User: The target is the tail terminator from Roseovarius.
Target sequence: MSAPVLSLAPIVARIEAAALYRSVGGAADMRRAAQSGAMGSPLAFVMPGAEATRPSGMVGGTQHSSVTARFIVVTLAEDIRHDAGLRAVSQLEEVRAGLLSALAGWGPDYADGPVSHLSGQLVTGPLPGGLLGWQDEFSLRFRRRLTTGG
Starting binder sequence: SEEIEKIKKEEKKIRKKLIKQKKKLEKKLKKAEKKDDSEENKEKIEQLKEDIAMIDLFLEELDKDGDDSEDYKKYLLVMISVYLNRRFNIPN

In silico complex, binder last:
Amino acid sequence: MSAPVLSLAPIVARIEAAALYRSVGGAADMRRAAQSGAMGSPLAFVMPGAEATRPSGMVGGTQHSSVTARFIVVTLAEDIRHDAGLRAVSQLEEVRAGLLSALAGWGPDYADGPVSHLSGQLVTGPLPGGLLGWQDEFSLRFRRRLTTGG
Amino acid sequence: SEEIEKIKKEEKKIRKKLIKQKKKLEKKLKKAEKKDDSEENKEKIEQLKEDIAMIDLFLEELDKDGDDSEDYKKYLLVMISVYLNRRFNIPN
């Protein structure tokens, strides 16, 4: 029986439930999400990052491995917005705060505990004018169980 | 225009990186397919195939002509760059 692999679908669903973004897509949905007519509205893309596997040994004839997998959430948002004219509030900062809150203390059912936020940084490169991109890197752990042939 | 030429130059650079990474993955896939049929090896093969398919989708997206806006192309190139960097540790 195959061990579980990283699945982004529950992560996308969690972010969608927080209602922070006009559109949340996986990497395979890149074109549709980009062409939704929402340039300048908050958009999120969830991408796989690096993965590391450590064998953790045998328990009762079943081989266990610990997998640490990373995923990236890219947020596209407008640079500056004024709320009520009293101060500038970045759409990016507001959406990112919501993202971090939505994932805090949470992990998909297959994970051994909650996701961890590892880093955040500005997306470099020529984005359309008025947009900023931010990439947030998270990690999660899950156990891969490899049963011996039956 | 000058902006369009910058986009075309960046596109060539990104395409080259995608092709190079695809070739590396195909080599790994070929090696894995010659190994035994362990569940670990089958999972490795599946993951390699998924990575290659993602790169192919990006290459196909880059090859589409027509009404693509300058803004869409900029967005696409940045997202591919993030993907290559974070998935494969390929610098920008």

Reply: All structures and binding outcomes here come from computational prediction, not measurement.

User: What does V82→I, in the binder's third helix, do?

Reply: It is predicted to strengthen binding. Valine only grazes the target's M47, V74, V123 and Q135, whereas isoleucine settles against V74 and V123. The extra carbon probably helps fill this largely hydrophobic patch. The change is kept.

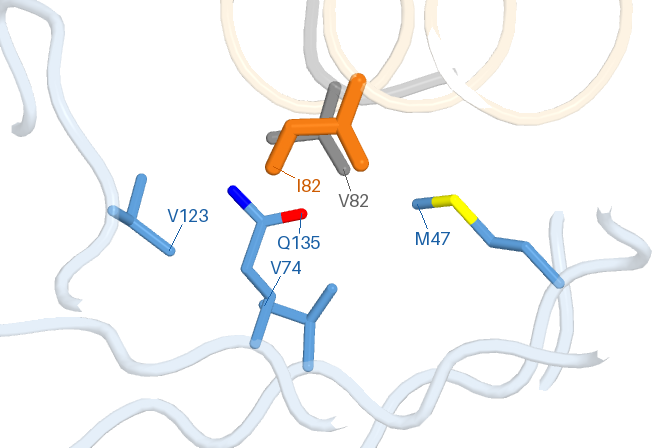
V82→I beside target M47, V74, V123 and Q135, with the old side chain gray, the new one orange and target residues blue. Each close-up shows one of several predicted models, with close polar atoms joined by dashes; a bond that most other predictions lack is treated as absent in the text.

User: What about E43→I in the second helix?

Reply: Computed binding goes up, and this becomes the best design so far. Glutamate touches the target's P4 and forms a salt bridge with its R144. Isoleucine gives up the charge pairing but still rests against R144, so a nonpolar contact there seems worth more than an exposed salt bridge.

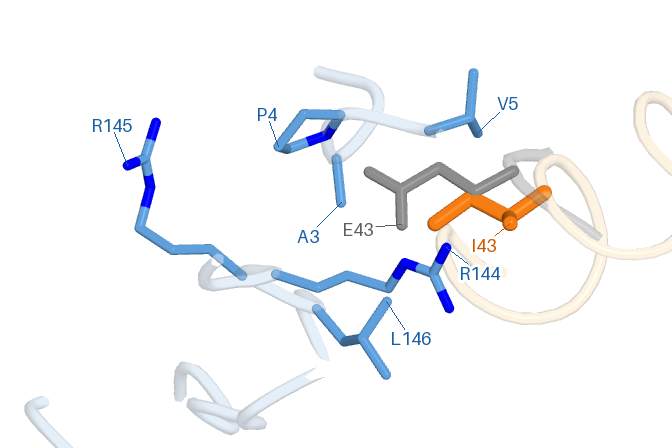
E43→I with target P4, R144 and L146.

User: And M54→E, further along that helix?

Reply: That is expected to hurt. Methionine lies against the target's A27, while glutamate finds no lasting partner, and the binder's F58 loses A27 too. A charge is probably a poor match for this nonpolar spot. M54 stays.

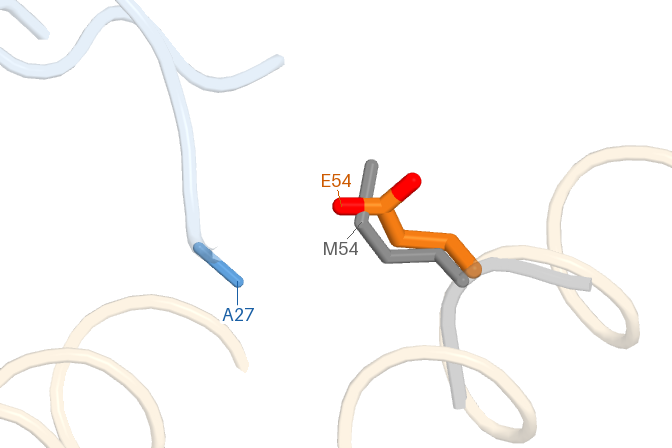
M54→E near target A27.

User: How does R87→K in the third helix fare?

Reply: The design is predicted to bind more weakly, so arginine stays. R87 leans on the target's P48 and hydrogen bonds to the backbone of its G49. Lysine touches G49 but makes no such bond. Since both are positive, arginine's reach and hydrogen-bonding group appear to matter beyond charge.

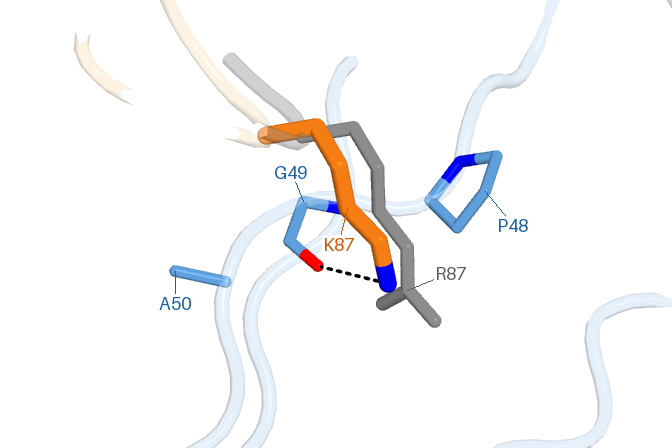
R87→K with target P48, G49 and A50.

User: What happens with V78→I, also in the third helix?

Reply: Computed binding goes down. Valine fits along the target loop at G125, P126 and L127; isoleucine keeps the latter two but loses G125. The added bulk may stop it from sitting close to the loop's backbone. V78 is retained.

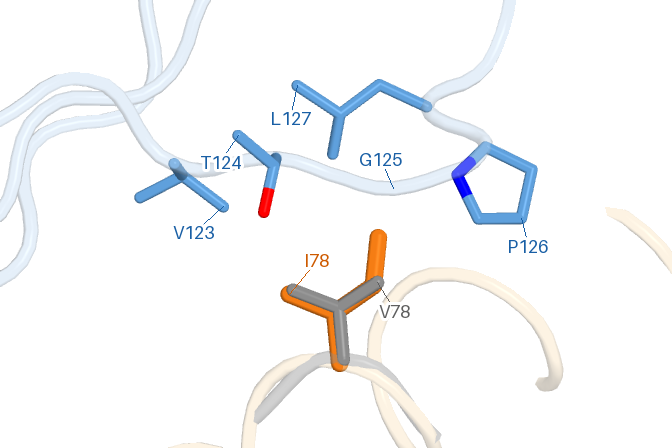
V78→I against target G125, P126 and L127.

User: And Y72→A, near the start of that helix?

Reply: It is predicted to weaken binding and is dropped. Tyrosine covers R31 and A34 on a target helix, but alanine reaches only A34. The binder's Y75 picks up A34 as well, which apparently does not make up for the missing ring.

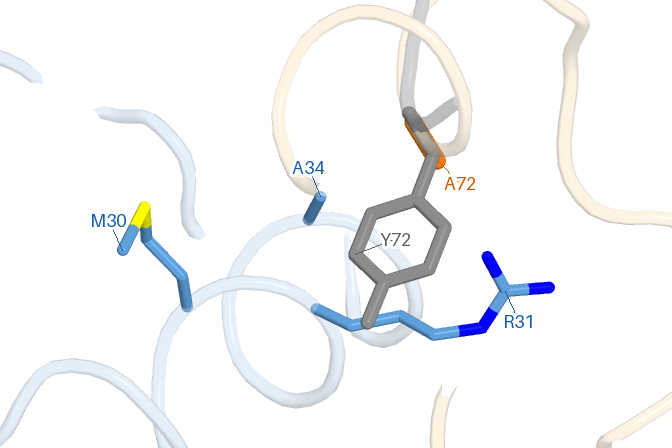
Y72→A with target M30, R31 and A34.

User: Next door, what does D71→V do?

Reply: It is expected to hurt badly. Aspartate sits against the target's P128, while valine meets its M39 instead. Binder D68 also loses its salt bridge to target R31, and binder K74 comes off target P126. Valine may unsettle the start of this helix, where aspartate is often favorable, though the contacts leave the cause uncertain. D71 stays.

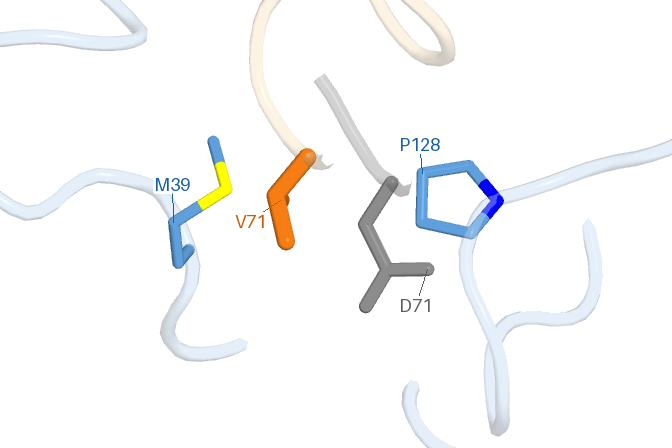
D71→V with target M39 and P128.

User: How about R86→V, toward the other end of the third helix?

Reply: Computed binding falls sharply, and the change is discarded. Arginine rests on the target's I72, hydrogen bonds to Q135 and pairs with E137, while its backbone bonds to that of target A50. Valine keeps only the I72 contact, and the binder shifts position. This polar network probably anchors it.

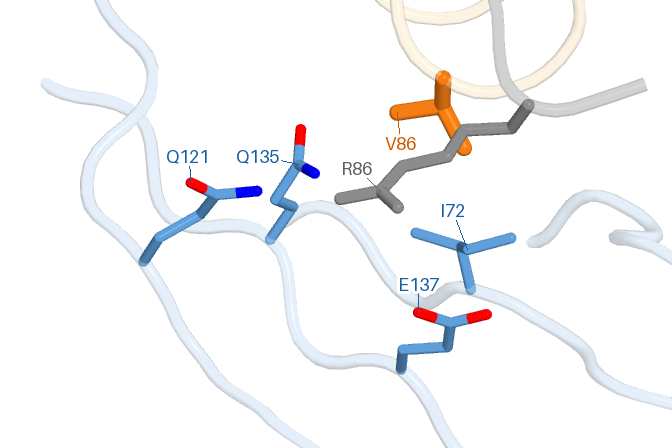
R86→V with target I72, Q135 and E137.

User: What comes of Y75→T in the same helix?

Reply: The design is predicted to bind more tightly and becomes the best design so far. Tyrosine contacts the target's M39, F45 and L76. Threonine keeps M39 and L76, gives up F45, and gains M30 and L127. The second helix readjusts, with binder F58 taking over target F45 and binder M54 moving from target A27 to P48. The smaller side chain may let both helices seat better.

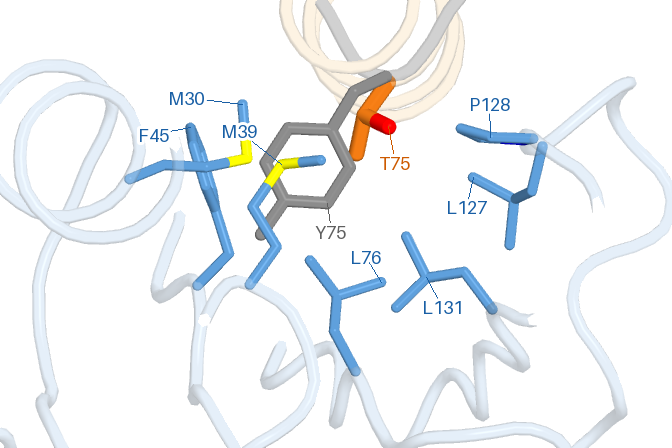
Y75→T among target M30, M39, F45, L76 and L127.

User: And F58→A in the second helix?

Reply: That is predicted to weaken binding, so F58 remains. Its ring meets the target's F45, whereas alanine touches M30 instead, and binder M54 slips from target P48 back to A27. The aromatic contact likely helps hold the new arrangement.

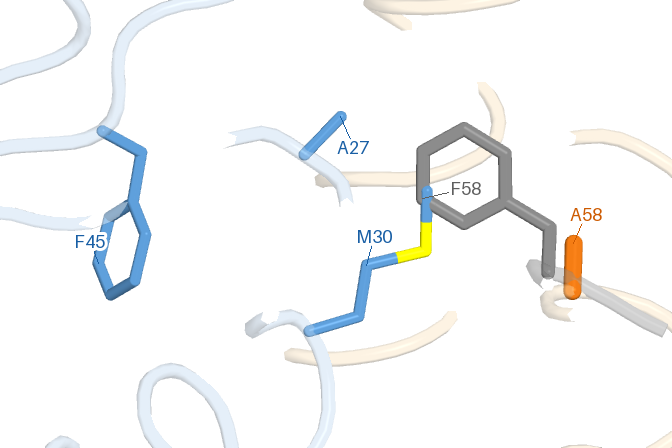
F58→A with target A27, M30 and F45.

User: What does I4→L do in the first helix?

Reply: Computed binding is essentially unchanged. Neither side chain has a persistent contact with the target, so a similar residue here has little to alter. The best design so far keeps I4.

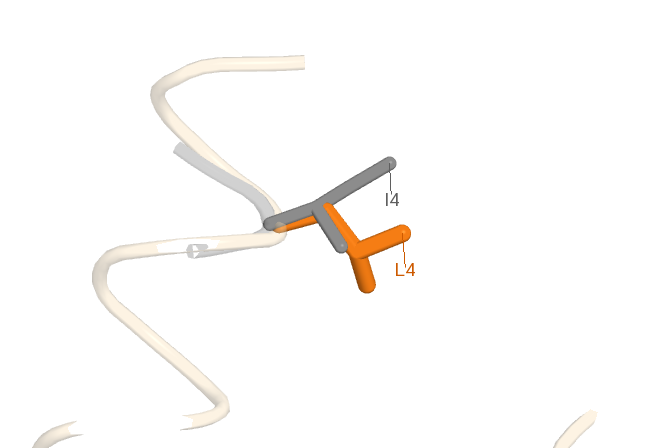
I4→L, with no target residue near enough to be drawn.

User: What about Y72→A now that the binder carries T75?

Reply: It is again expected to hurt. Tyrosine now spans the target's M30, R31 and A34, and alanine holds only A34. Binder F58 also leaves target F45, and binder M54 leaves target P48. The ring seems useful with either residue at 75, and it stays.

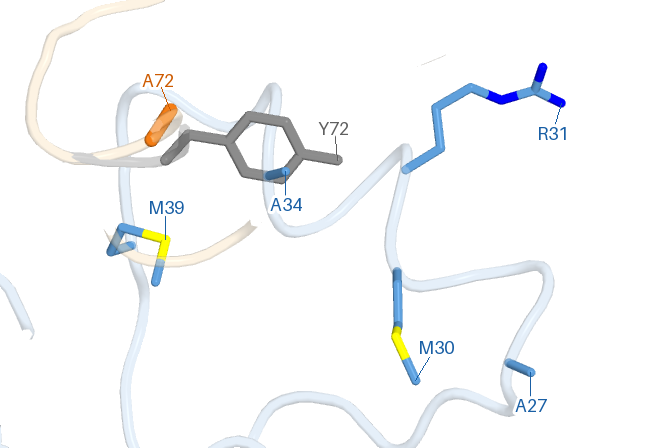
Y72→A in the T75 design, with target M30, R31 and A34.

User: How does Q47→E in the second helix turn out?

Reply: The design is predicted to bind more weakly. Glutamine touches the target's V5 and hydrogen bonds to its E51. Glutamate gains a salt bridge to target R144, but loses both earlier contacts and puts a negative charge beside E51. Those costs likely outweigh the gain, so Q47 is kept.

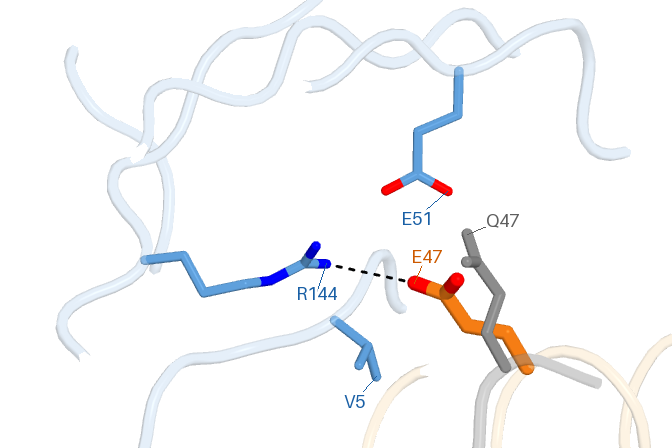
Q47→E with target V5, E51 and R144.

User: And E40→G, earlier in that helix?

Reply: The prediction is about the same. Glutamate lies against the target's L146, which glycine hardly reaches, while binder I43 picks up target A3. The L146 contact at this position appears dispensable, but the change is not carried forward.

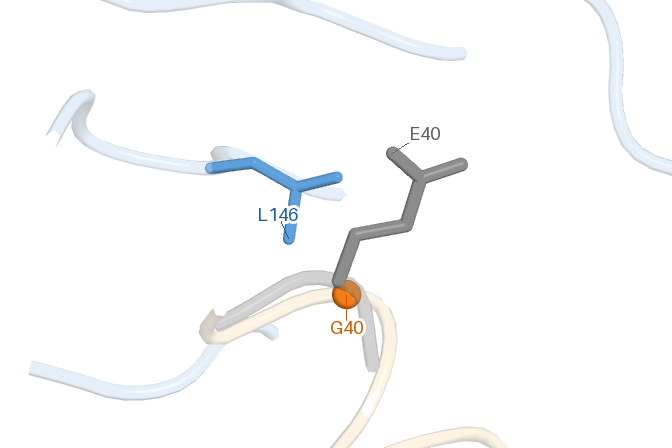
E40→G beside target L146.

User: What is the effect of R87→F in the third helix?

Reply: It is predicted to weaken binding greatly. Arginine lies over the target's P48 and G49 and bonds to the G49 backbone, while phenylalanine makes no stable contact. Binder R86 takes over the G49 bond but loses its backbone bond to target A50. As with lysine, losing arginine's particular fit seems costly, and R87 stays.

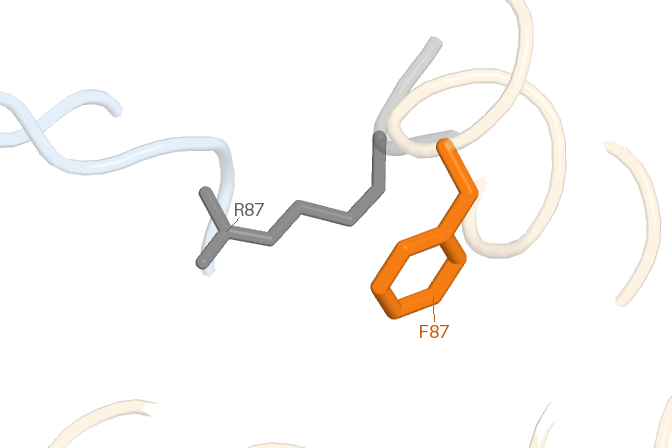
R87→F, with the old binder laid onto the new pose and no target residue near enough to be drawn.

User: Which design comes out best overall?

Reply: The one from the Y75→T step, carrying E43→I + Y75→T + V82→I. It is predicted to bind far more tightly than the start, with a confidently modelled interface.
Final sequence: SEEIEKIKKEEKKIRKKLIKQKKKLEKKLKKAEKKDDSEENKIKIEQLKEDIAMIDLFLEELDKDGDDSEDYKKTLLVMISIYLNRRFNIPN

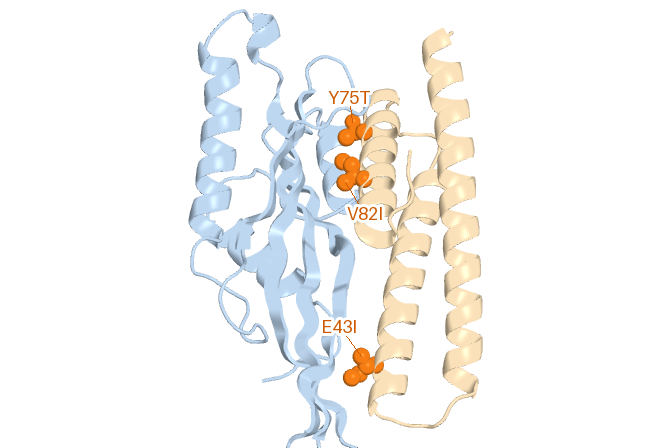
The final complex, with the target pale blue, the binder pale orange and side chains that differ from the start as orange spheres.

User: So what does this target want from a binder?

Reply: The predictions favor a closely fitted hydrophobic center with polar anchors around it. On the binder's third helix, that means isoleucine at 82 against target M47 and V123, valine at 78 along the target's G125 to L127 loop, a small threonine at 75, and tyrosine at 72 over target M30, R31 and A34. They favor aspartate at 71 beside target P128, and arginine at both 86, pairing with target E137, and 87, bonding to the target's G49 backbone.

On the second helix, they favor isoleucine at 43 against target R144, neutral glutamine at 47 for target E51, methionine at 54 by target P48, and phenylalanine at 58 against target F45. Binder positions 4 and 40 tolerate the changes tried.

The predictions argue against negative charge at binder positions 47 and 54, extra bulk at 78, and removing the rings at 58 and 72. The largest computed losses come from putting hydrophobic side chains in place of the binder's D71, R86 or R87.